The site on this DUF3240 domain-containing protein presents two kinds of chemistry side by side. Two helices expose a small patch of leucine, alanine, valine and isoleucine, and around it lies a rim of aspartates and glutamates. A binder has to cover the nonpolar patch while accommodating carboxylates that are costly to take out of water. All structures and binding effects described here are inferred by computation, and none has been measured.

The target sequence is: MYFMFLKIIDIDYKDDIFLALESVEIDKASYVEGNNLDSILRDEMPIFKGFFKTEEDKSKKVILITALVKEKKQIDDFINILKEADIDIENDDIIRVVAWKVDYIFDKIEKS

The starting design is a 94-residue minibinder: DDDDEEEDFDDFAREALKELREDADELQELAKDDEDAKKFVDALLSVIDKVEELRNSDDEGSEKELRRKFFKLLILLRRARKRLERRRRRRRRN

The two are predicted to dock like this:
Amino acid sequence: MYFMFLKIIDIDYKDDIFLALESVEIDKASYVEGNNLDSILRDEMPIFKGFFKTEEDKSKKVILITALVKEKKQIDDFINILKEADIDIENDDIIRVVAWKVDYIFDKIEKS
Amino acid sequence: DDDDEEEDFDDFAREALKELREDADELQELAKDDEDAKKFVDALLSVIDKVEELRNSDDEGSEKELRRKFFKLLILLRRARKRLERRRRRRRRN
Repeated sequence: MYFMFLKIIDIDYKDDIFLALESVEIDKASYVEGNNLDSILRDEMPIFKGFFKTEEDKSKKVILITALVKEKKQIDDFINILKEADIDIENDDIIRVVAWKVDYIFDKIEKS
Repeated sequence: DDDDEEEDFDDFAREALKELREDADELQELAKDDEDAKKFVDALLSVIDKVEELRNSDDEGSEKELRRKFFKLLILLRRARKRLERRRRRRRRN
């Protein structure tokens, strides 16, 4: 079993990412909305104005997703579905994914 | 317990495919004056037909394949609509 940490960098794709997670049965997922640090530095501290790319086009928001994933293959398949759905995750800053094996899990006990 | 989940997804997919075909028909209307967009929407309709064929298939193990193709289709339709809406905004003048 793996713990997956997924960042949606371009939130225009938020719902597409959610659908892709459903397609591979990653169903123990939770998300939080966050702020893009570059956006905060640009808006809060004008001295950094001009140091960041595409100030008008860049979203101030990101989404962070955590999930428990049974098999590494589900993550591989999730990535492949996005590519097959014409989402250019290899060339554009859309998502970032890391995952690692879980040494300890506490969850509800299933009763017969 | 597992049987209930399988039946629920098939019923969901059947109803959702009806809505997806209606969405694709709407996209055809939006794309009628744009030949490249029209060809793309026609390809999406062909994918919908293939998903319905898979849903009616007697093929064992097709349930996971149906689920993956169905959600991929949803993503493709969402991206197509956004692409067409951006093209129409550029044509109407910024």

The binder meets the site with its fourth helix. Its Phe71, Leu74, Ile75 and Leu76 lie over the patch, while its Arg67, Arg68, Lys72, Arg78, Arg79 and Lys82 pair with acids on the rim. Each mutant is made from the current lead and compared with it, beginning with this design.

Arg68Met leaves the prediction essentially unchanged. The binder's arginine forms a salt bridge with target Asp77 and lies against Ile81, but it also sits near the positive charge of target Lys73. Methionine stays against Asp77 and Ile81 and reaches target Val24. The added nonpolar contact and the relief from repulsion plausibly offset the lost bridge. The mutation is not kept.

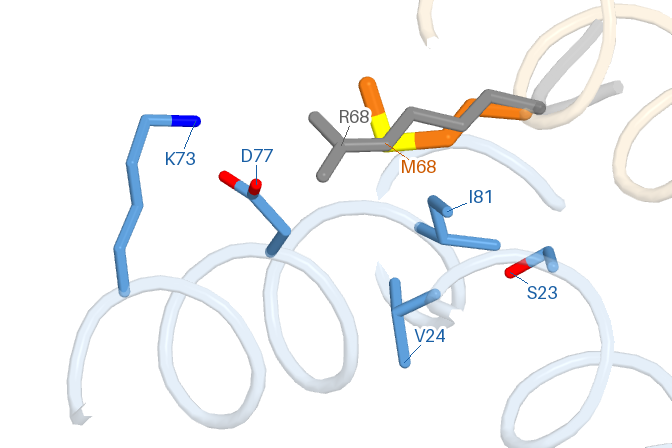
Arg68Met is shown with the old side chain in gray, the new one in orange, and target Ser23, Val24, Lys73, Asp77 and Ile81 in blue. In every panel, a dashed line is a polar contact in that particular model; only those that persist from model to model count as bonds in the text.

With Arg67Ser/Phe71Lys, the modelled interface deteriorates sharply. In the current lead, Arg67 holds target Glu22 by both a salt bridge and a backbone hydrogen bond, and Phe71 covers target Leu19, Glu22 and Ser23. The mutant has no reliable placement on the target. Serine is probably too short to replace the arginine, and lysine brings charge onto a partly nonpolar surface, but their effects cannot be separated.

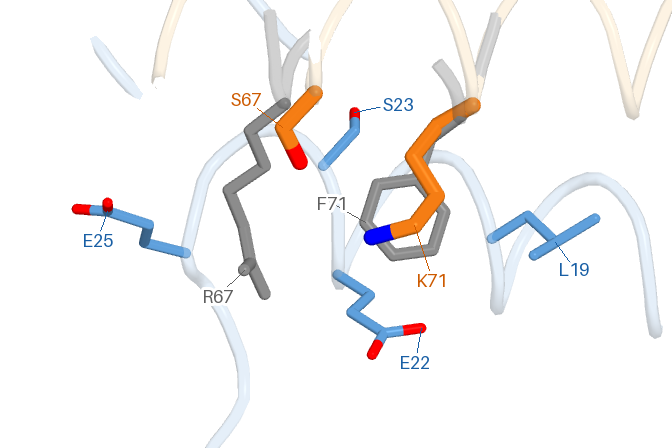
Arg67Ser/Phe71Lys is shown beside target Leu19, Glu22, Ser23 and Glu25.

Ile75Phe comes out far behind in the prediction. The binder's isoleucine sits at the centre of the interface, among target Asp16, Leu19, Ala20 and Ala85, and this mutation alone leaves the binding geometry uncertain. Both side chains are hydrophobic, so shape is the likely problem: a rigid ring may not fit where the compact, branched isoleucine does.

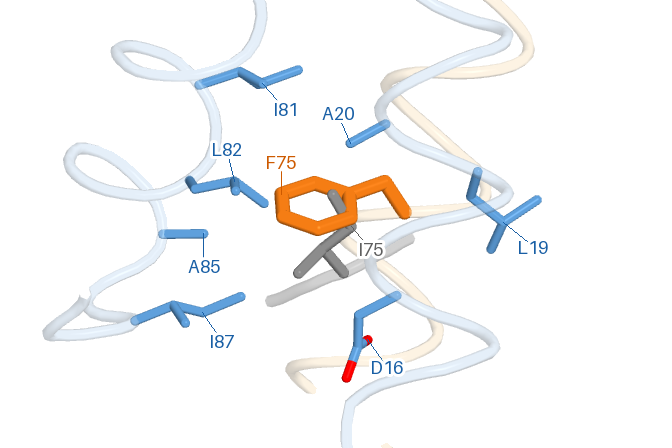
Ile75Phe appears among target Asp16, Leu19, Ala20, Ile81, Leu82, Ala85 and Ile87.

Lys72Glu comes out about level with the current lead and is not adopted. Reversing the charge replaces a salt bridge to target Glu84 with a like-charge approach, although the glutamate still lies against Glu84 and also touches target Ala85. The original bridge therefore seems to contribute little, as is common for ion pairs open to water.

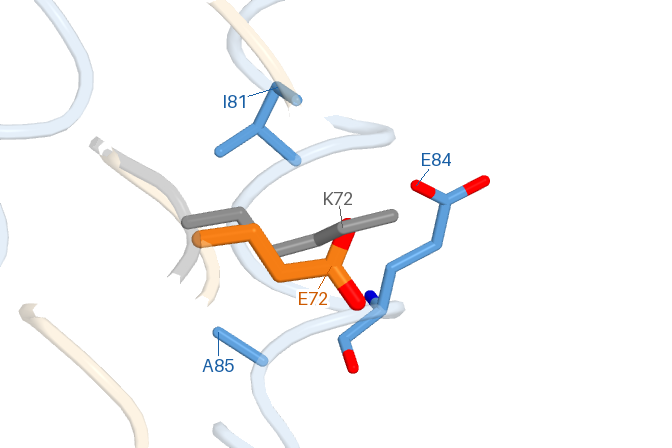
Lys72Glu is drawn with target Ile81, Glu84 and Ala85.

The modelled interface deteriorates with Arg67Pro/Leu76Tyr. Binder Arg67 had engaged target Glu22 and Glu25, and binder Leu76 had rested on target Ala85; the new contacts cannot be assigned with confidence. Proline removes the charge and may distort the helix, while tyrosine may crowd a close contact. Either could account for the result.

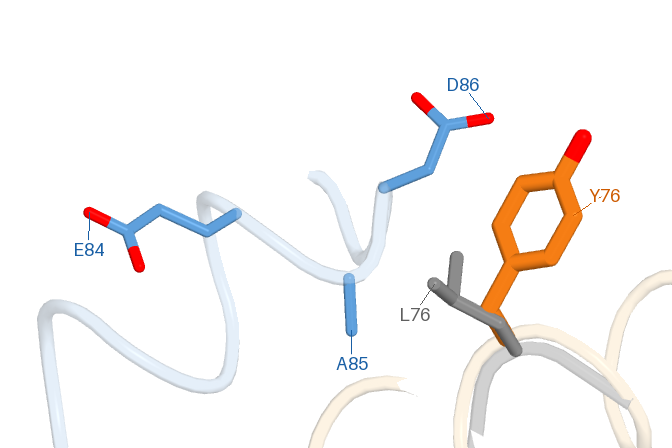
Leu76Tyr is shown near target Glu84, Ala85 and Asp86.

Arg68Val/Lys72Ser/Arg79Asn falls far behind in the prediction. It removes the binder's salt bridges to target Asp77, Glu84, Asp12 and Asp16, and no dependable complex emerges. Positions 68 and 72 have each given up a bridge without evident cost, which casts suspicion on Arg79Asn. However, the combined loss of charge, or the poorer helix-forming tendency of all three replacements, could also be responsible.

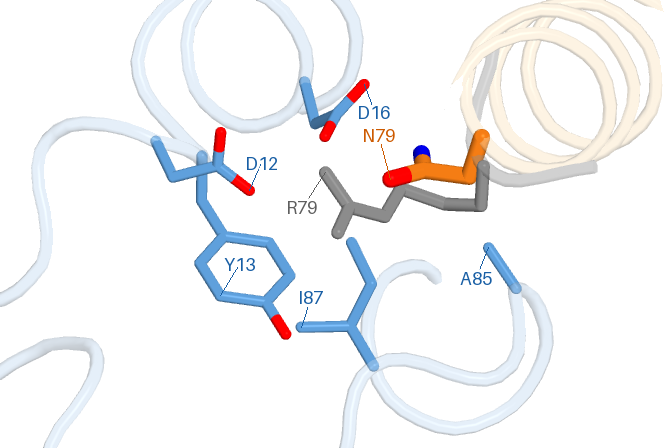
Arg79Asn is overlaid on the earlier design's pose beside target Asp12, Tyr13, Asp16, Ala85 and Ile87.

For Arg68Gln/Phe71Asp/Leu74Met, the modelled interface deteriorates severely. Binder Phe71 and Leu74 had covered target Leu19 together, and the mutant's position on the target is now unresolved. Aspartate at 71 is the most suspect change, since it removes the ring and brings a negative charge toward target Glu22, though its effect is not isolated.

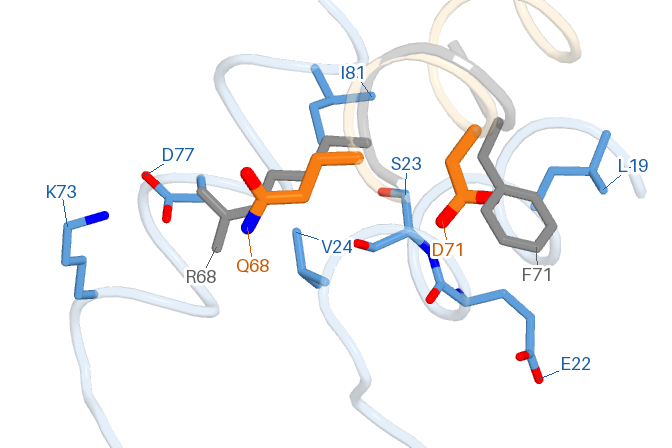
Arg68Gln/Phe71Asp is overlaid on the earlier design's pose, with target residues including Leu19, Glu22, Lys73 and Asp77.

Arg68Tyr/Arg78Trp also comes out far behind in the prediction. Binder Arg78 had bridged the adjacent target acids Asp15 and Asp16, and Arg68 had paired with target Asp77. Aromatic rings cannot replace those ion pairs and may be too bulky here. Without a trustworthy model of the complex, lost charge and crowding both remain possible.

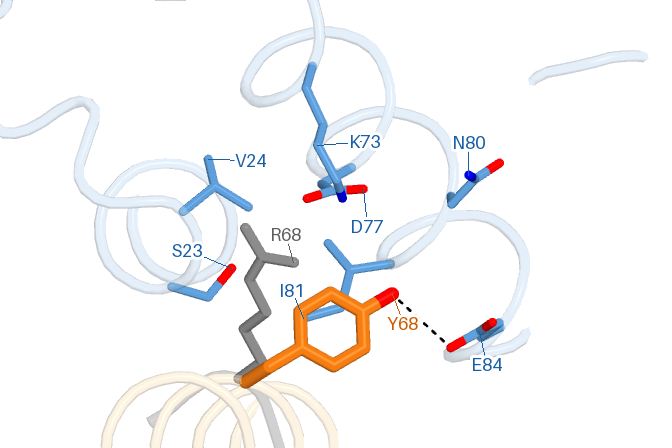
Arg68Tyr is drawn with target residues including Val24, Lys73, Asp77, Ile81 and Glu84.

Arg67His/Arg68Leu/Arg79Tyr makes the modelled interface deteriorate greatly. The binder's arginines had reached target Glu22, Asp77, Asp12 and Asp16, on different sides of the rim. Their largely neutral replacements yield no well-defined complex, which suggests that extra nonpolar surface does not make up for so much lost charge pairing.

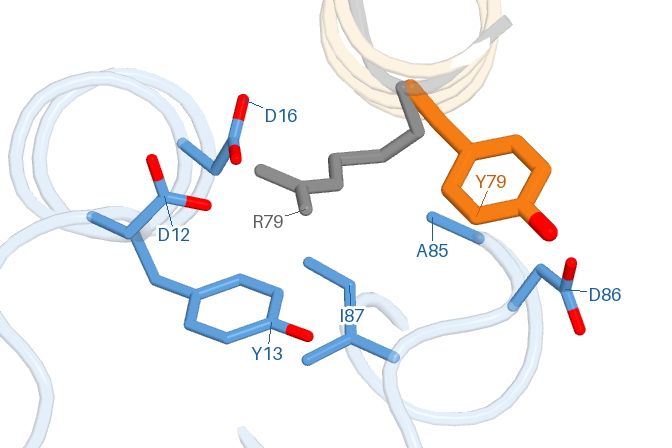
Arg79Tyr is placed on the earlier design's pose near target Asp12, Tyr13, Asp16, Ala85, Asp86 and Ile87.

With Leu73Ala, the modelled interface improves. Binder position 73 is on the fourth helix, but neither leucine nor alanine makes a lasting contact with the target. The new contact appears on the binder's third helix, where Phe40 now lies against target Asp86. The smaller side chain may let the helices settle differently, though the contacts do not establish this. The mutant becomes the current lead.

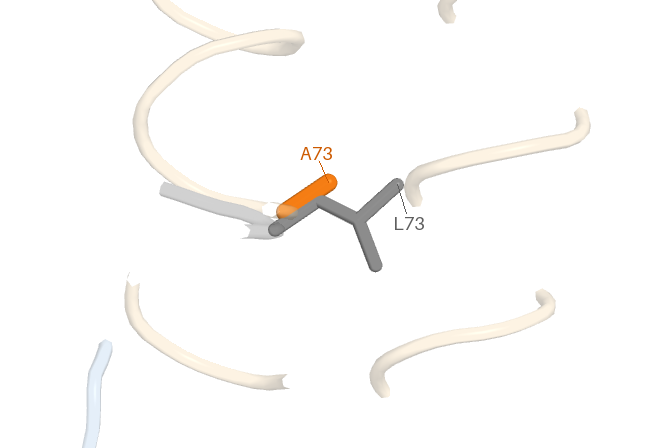
Leu73Ala is shown with no target residue close enough to draw.

Arg67Lys/Arg79Tyr comes out far behind this new lead in the prediction. Before the change, binder Arg67 holds the side chain and backbone of target Glu22, while Arg79 touches target Tyr13 and pairs with Asp16. Afterward the binder cannot be placed reliably. Lysine keeps the charge but lacks arginine's broad hydrogen-bonding group, and tyrosine loses the charge altogether, so either may contribute.

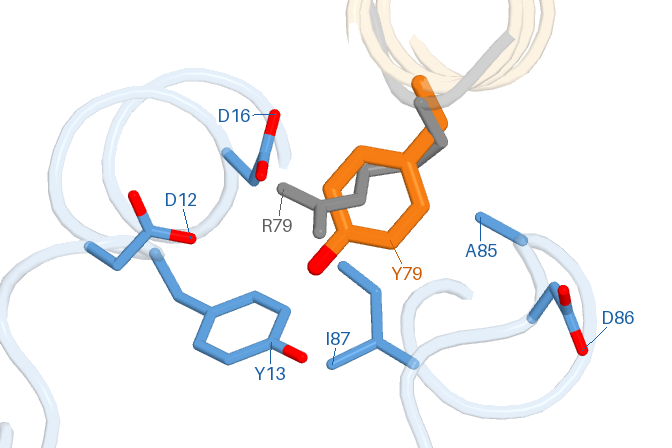
Arg79Tyr is overlaid on the earlier design's pose, with target residues including Tyr13, Asp16 and Ile87.

Phe71Ala comes out behind in the prediction. Alanine only grazes target Leu19 and Ser23, which the ring had covered. Binder Arg67 also loses its hold on target Glu22 and Glu25, and new contacts from binder Arg68 to target Ser23 and binder Lys82 to target Asp12 do not compensate. The ring appears both to bury surface and to keep its neighbour positioned.

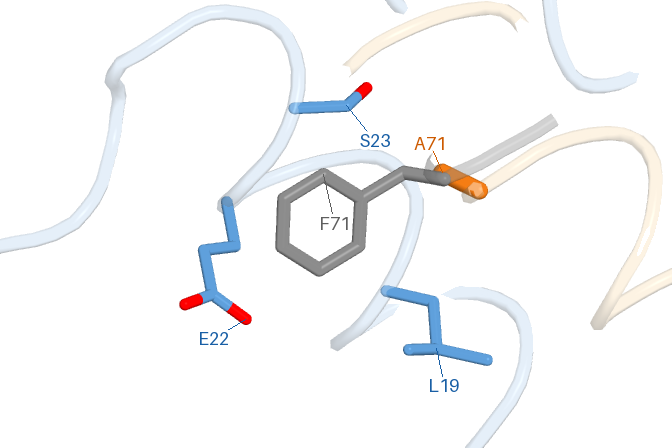
Phe71Ala is shown against target Leu19, Glu22 and Ser23.

Arg68Met/Lys72Leu comes out ahead in the prediction. Methionine touches target Val24 and Asp77 without placing a charge near Lys73, and leucine lies against target Glu84 and Ala85. The old salt bridges disappear, but binder Lys69 now pairs with target Glu84, and binder Lys39 with target Asp86. Nonpolar coverage seems to widen as charge pairing moves outward. Arg68Met alone was neutral in the starting design, so the gain may come from the leucine or from the combination. Both mutations join Leu73Ala in the current lead.

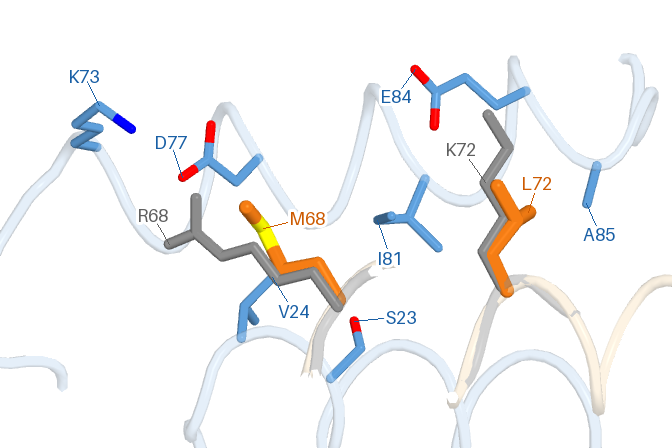
Arg68Met/Lys72Leu is drawn with target Ser23, Val24, Lys73, Asp77, Ile81, Glu84 and Ala85.

The modelled interface deteriorates steeply with Leu72Val/Arg78Met/Arg79Ile. The mutant shortens the side chain over target Glu84 and Ala85, removes the bridges to target Asp15 and Asp16, and replaces an arginine that now rests on target Ile87. No convincing arrangement remains. A likely cost is that the acidic end of the site is left facing nonpolar groups, and the two beta-branched residues may also weaken the helix.

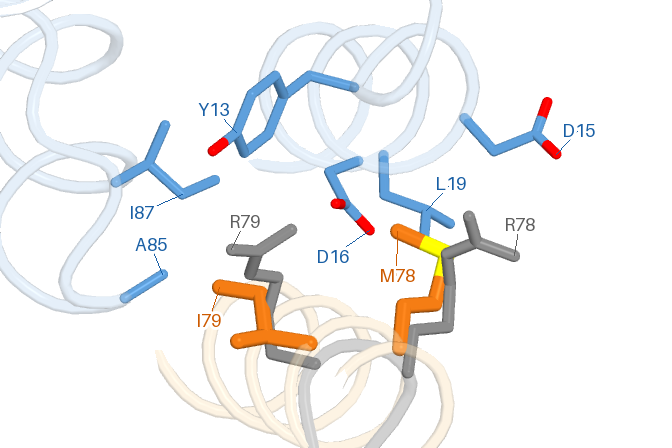
Arg78Met/Arg79Ile is placed on the earlier design's pose beside target Tyr13, Asp15, Asp16, Leu19, Ala85 and Ile87.

Phe71Leu/Ile75Met lands far behind in the prediction. Leucine at 71 retains target Glu22 and Ser23 but loses Leu19. Methionine at 75 keeps the isoleucine's partners and adds target Ile81, which binder Leu72 also reaches. Meanwhile, binder Arg67 slips off target Ser23 and Glu25, and binder Met68 leaves target Val24. These seemingly conservative mutations appear to shift the helix, so that the new contacts come at the expense of the overall fit.

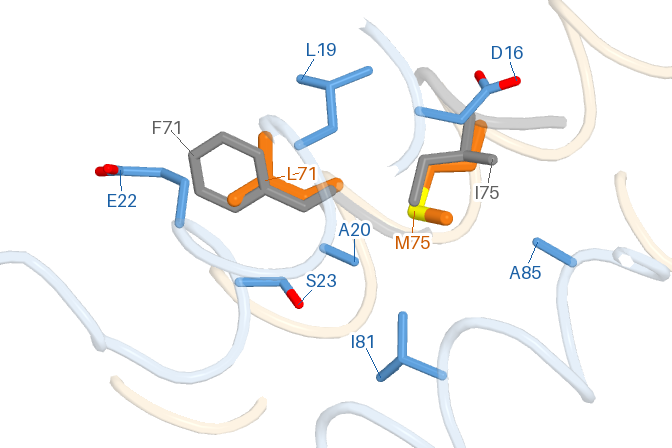
Phe71Leu/Ile75Met appears with target Asp16, Leu19, Ala20, Glu22, Ser23, Ile81 and Ala85.

Asp42Asn makes no appreciable difference to the prediction. This position on the binder's third helix has no persistent target contact with either side chain. Removing a negative charge here seems to matter little even against an acidic site, and the current lead keeps its aspartate.

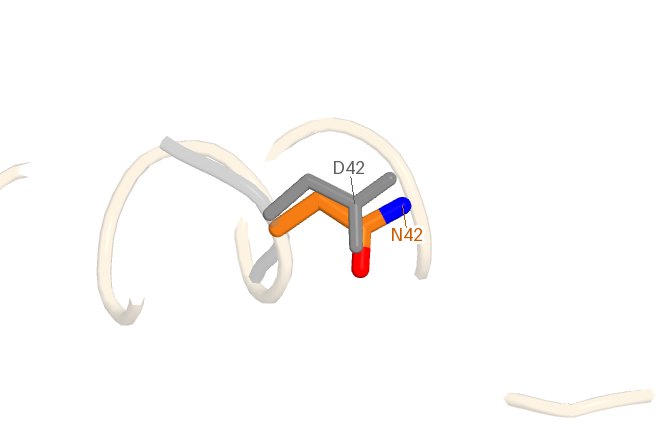
Asp42Asn is shown without target residues, as none lies near enough.

With Met68His/Phe71Leu, the modelled interface deteriorates by a wide margin. Histidine gives up target Val24 and Asp77 for contact with Ile81 and a hydrogen bond to Glu84. Leucine again misses target Leu19, and binder Arg67 again leaves target Ser23 and Glu25. Binder Arg79 trades target Ile87 for a bridge to Asp12. The losses shared by both Phe71Leu mutants implicate the missing ring, although that mutation is never tested alone.

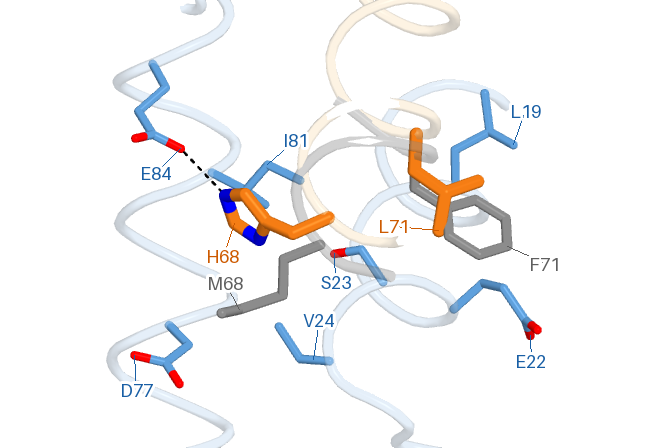
Met68His/Phe71Leu is drawn with target Leu19, Glu22, Ser23, Val24, Asp77, Ile81 and Glu84.

Asp36Glu/Lys64Arg/Lys69Arg improves the modelled interface. On the binder's fourth helix, Lys64 had only brushed target Glu25, whereas arginine forms a salt bridge with target Asp77 despite the nearby Lys73. That acid thus regains the kind of partner it lost with Arg68Met. Arginine at 69 maintains the bridge to target Glu84, and position 36, on the third helix, makes no stable target contact. The new bridge is the most plausible source of the gain, but it is not isolated. All three mutations are carried forward.

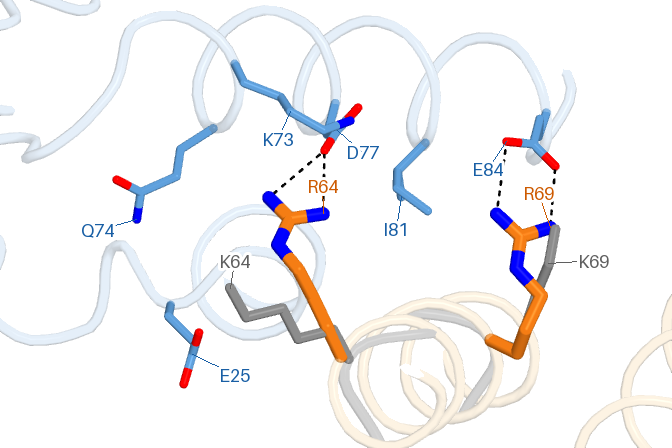
Lys64Arg/Lys69Arg is shown with target Glu25, Lys73, Gln74, Asp77, Ile81 and Glu84.

Glu36Pro/Lys82Arg holds about even in the prediction. Binder position 36 stays out of the interface. At binder position 82, a hydrogen bond to the backbone of target Asp12 gives way to a salt bridge with Asp16, apparently an exchange of similar value. Neither mutation is kept.

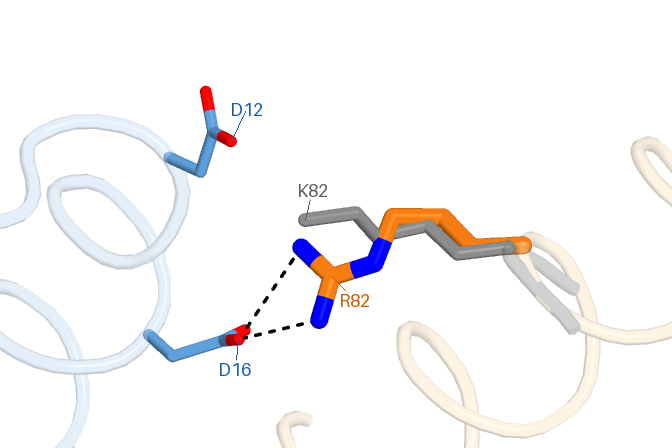
Lys82Arg is drawn beside target Asp12 and Asp16.

The best design overall carries Asp36Glu/Lys64Arg/Arg68Met/Lys69Arg/Lys72Leu/Leu73Ala. It comes out far ahead of the starting design in the prediction, and its interface is modelled with confidence.

Its sequence is: DDDDEEEDFDDFAREALKELREDADELQELAKDDEEAKKFVDALLSVIDKVEELRNSDDEGSERELRMRFFLALILLRRARKRLERRRRRRRRN

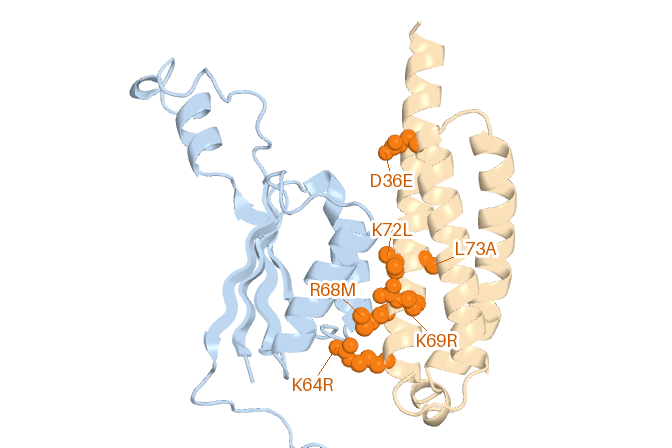
The whole final complex is shown with the target in pale blue, the binder in pale orange, and the side chains that differ from the start as orange spheres.

Against this target, the predictions favor a helix with a closely fitted nonpolar centre and positively charged edges. The centre rests on binder Phe71, an aromatic ring over target Leu19, Glu22 and Ser23, and Ile75, a compact branched side chain between target Leu19, Ala20 and Ala85. Binder Leu74 and Leu76 flank them, and Met68 with Leu72 extends the coverage toward target Val24 and Ala85. Off the contact face, alanine is favored over leucine at binder position 73.

Around that centre, the favored design uses arginines at 64, 67, 69 and 78 to meet target Asp77, Glu22, Glu84 and the Asp15 and Asp16 pair, respectively. Binder Arg79 hydrogen-bonds to the target backbone at Ala85 and Asp86, and Lys82 does so at Asp12. The predictions disfavor shrinking position 71 or putting a phenyl ring at 75. On the less direct evidence of combined mutations, they also disfavor a charge at 71 and the replacement of the arginines at 67, 78 and 79.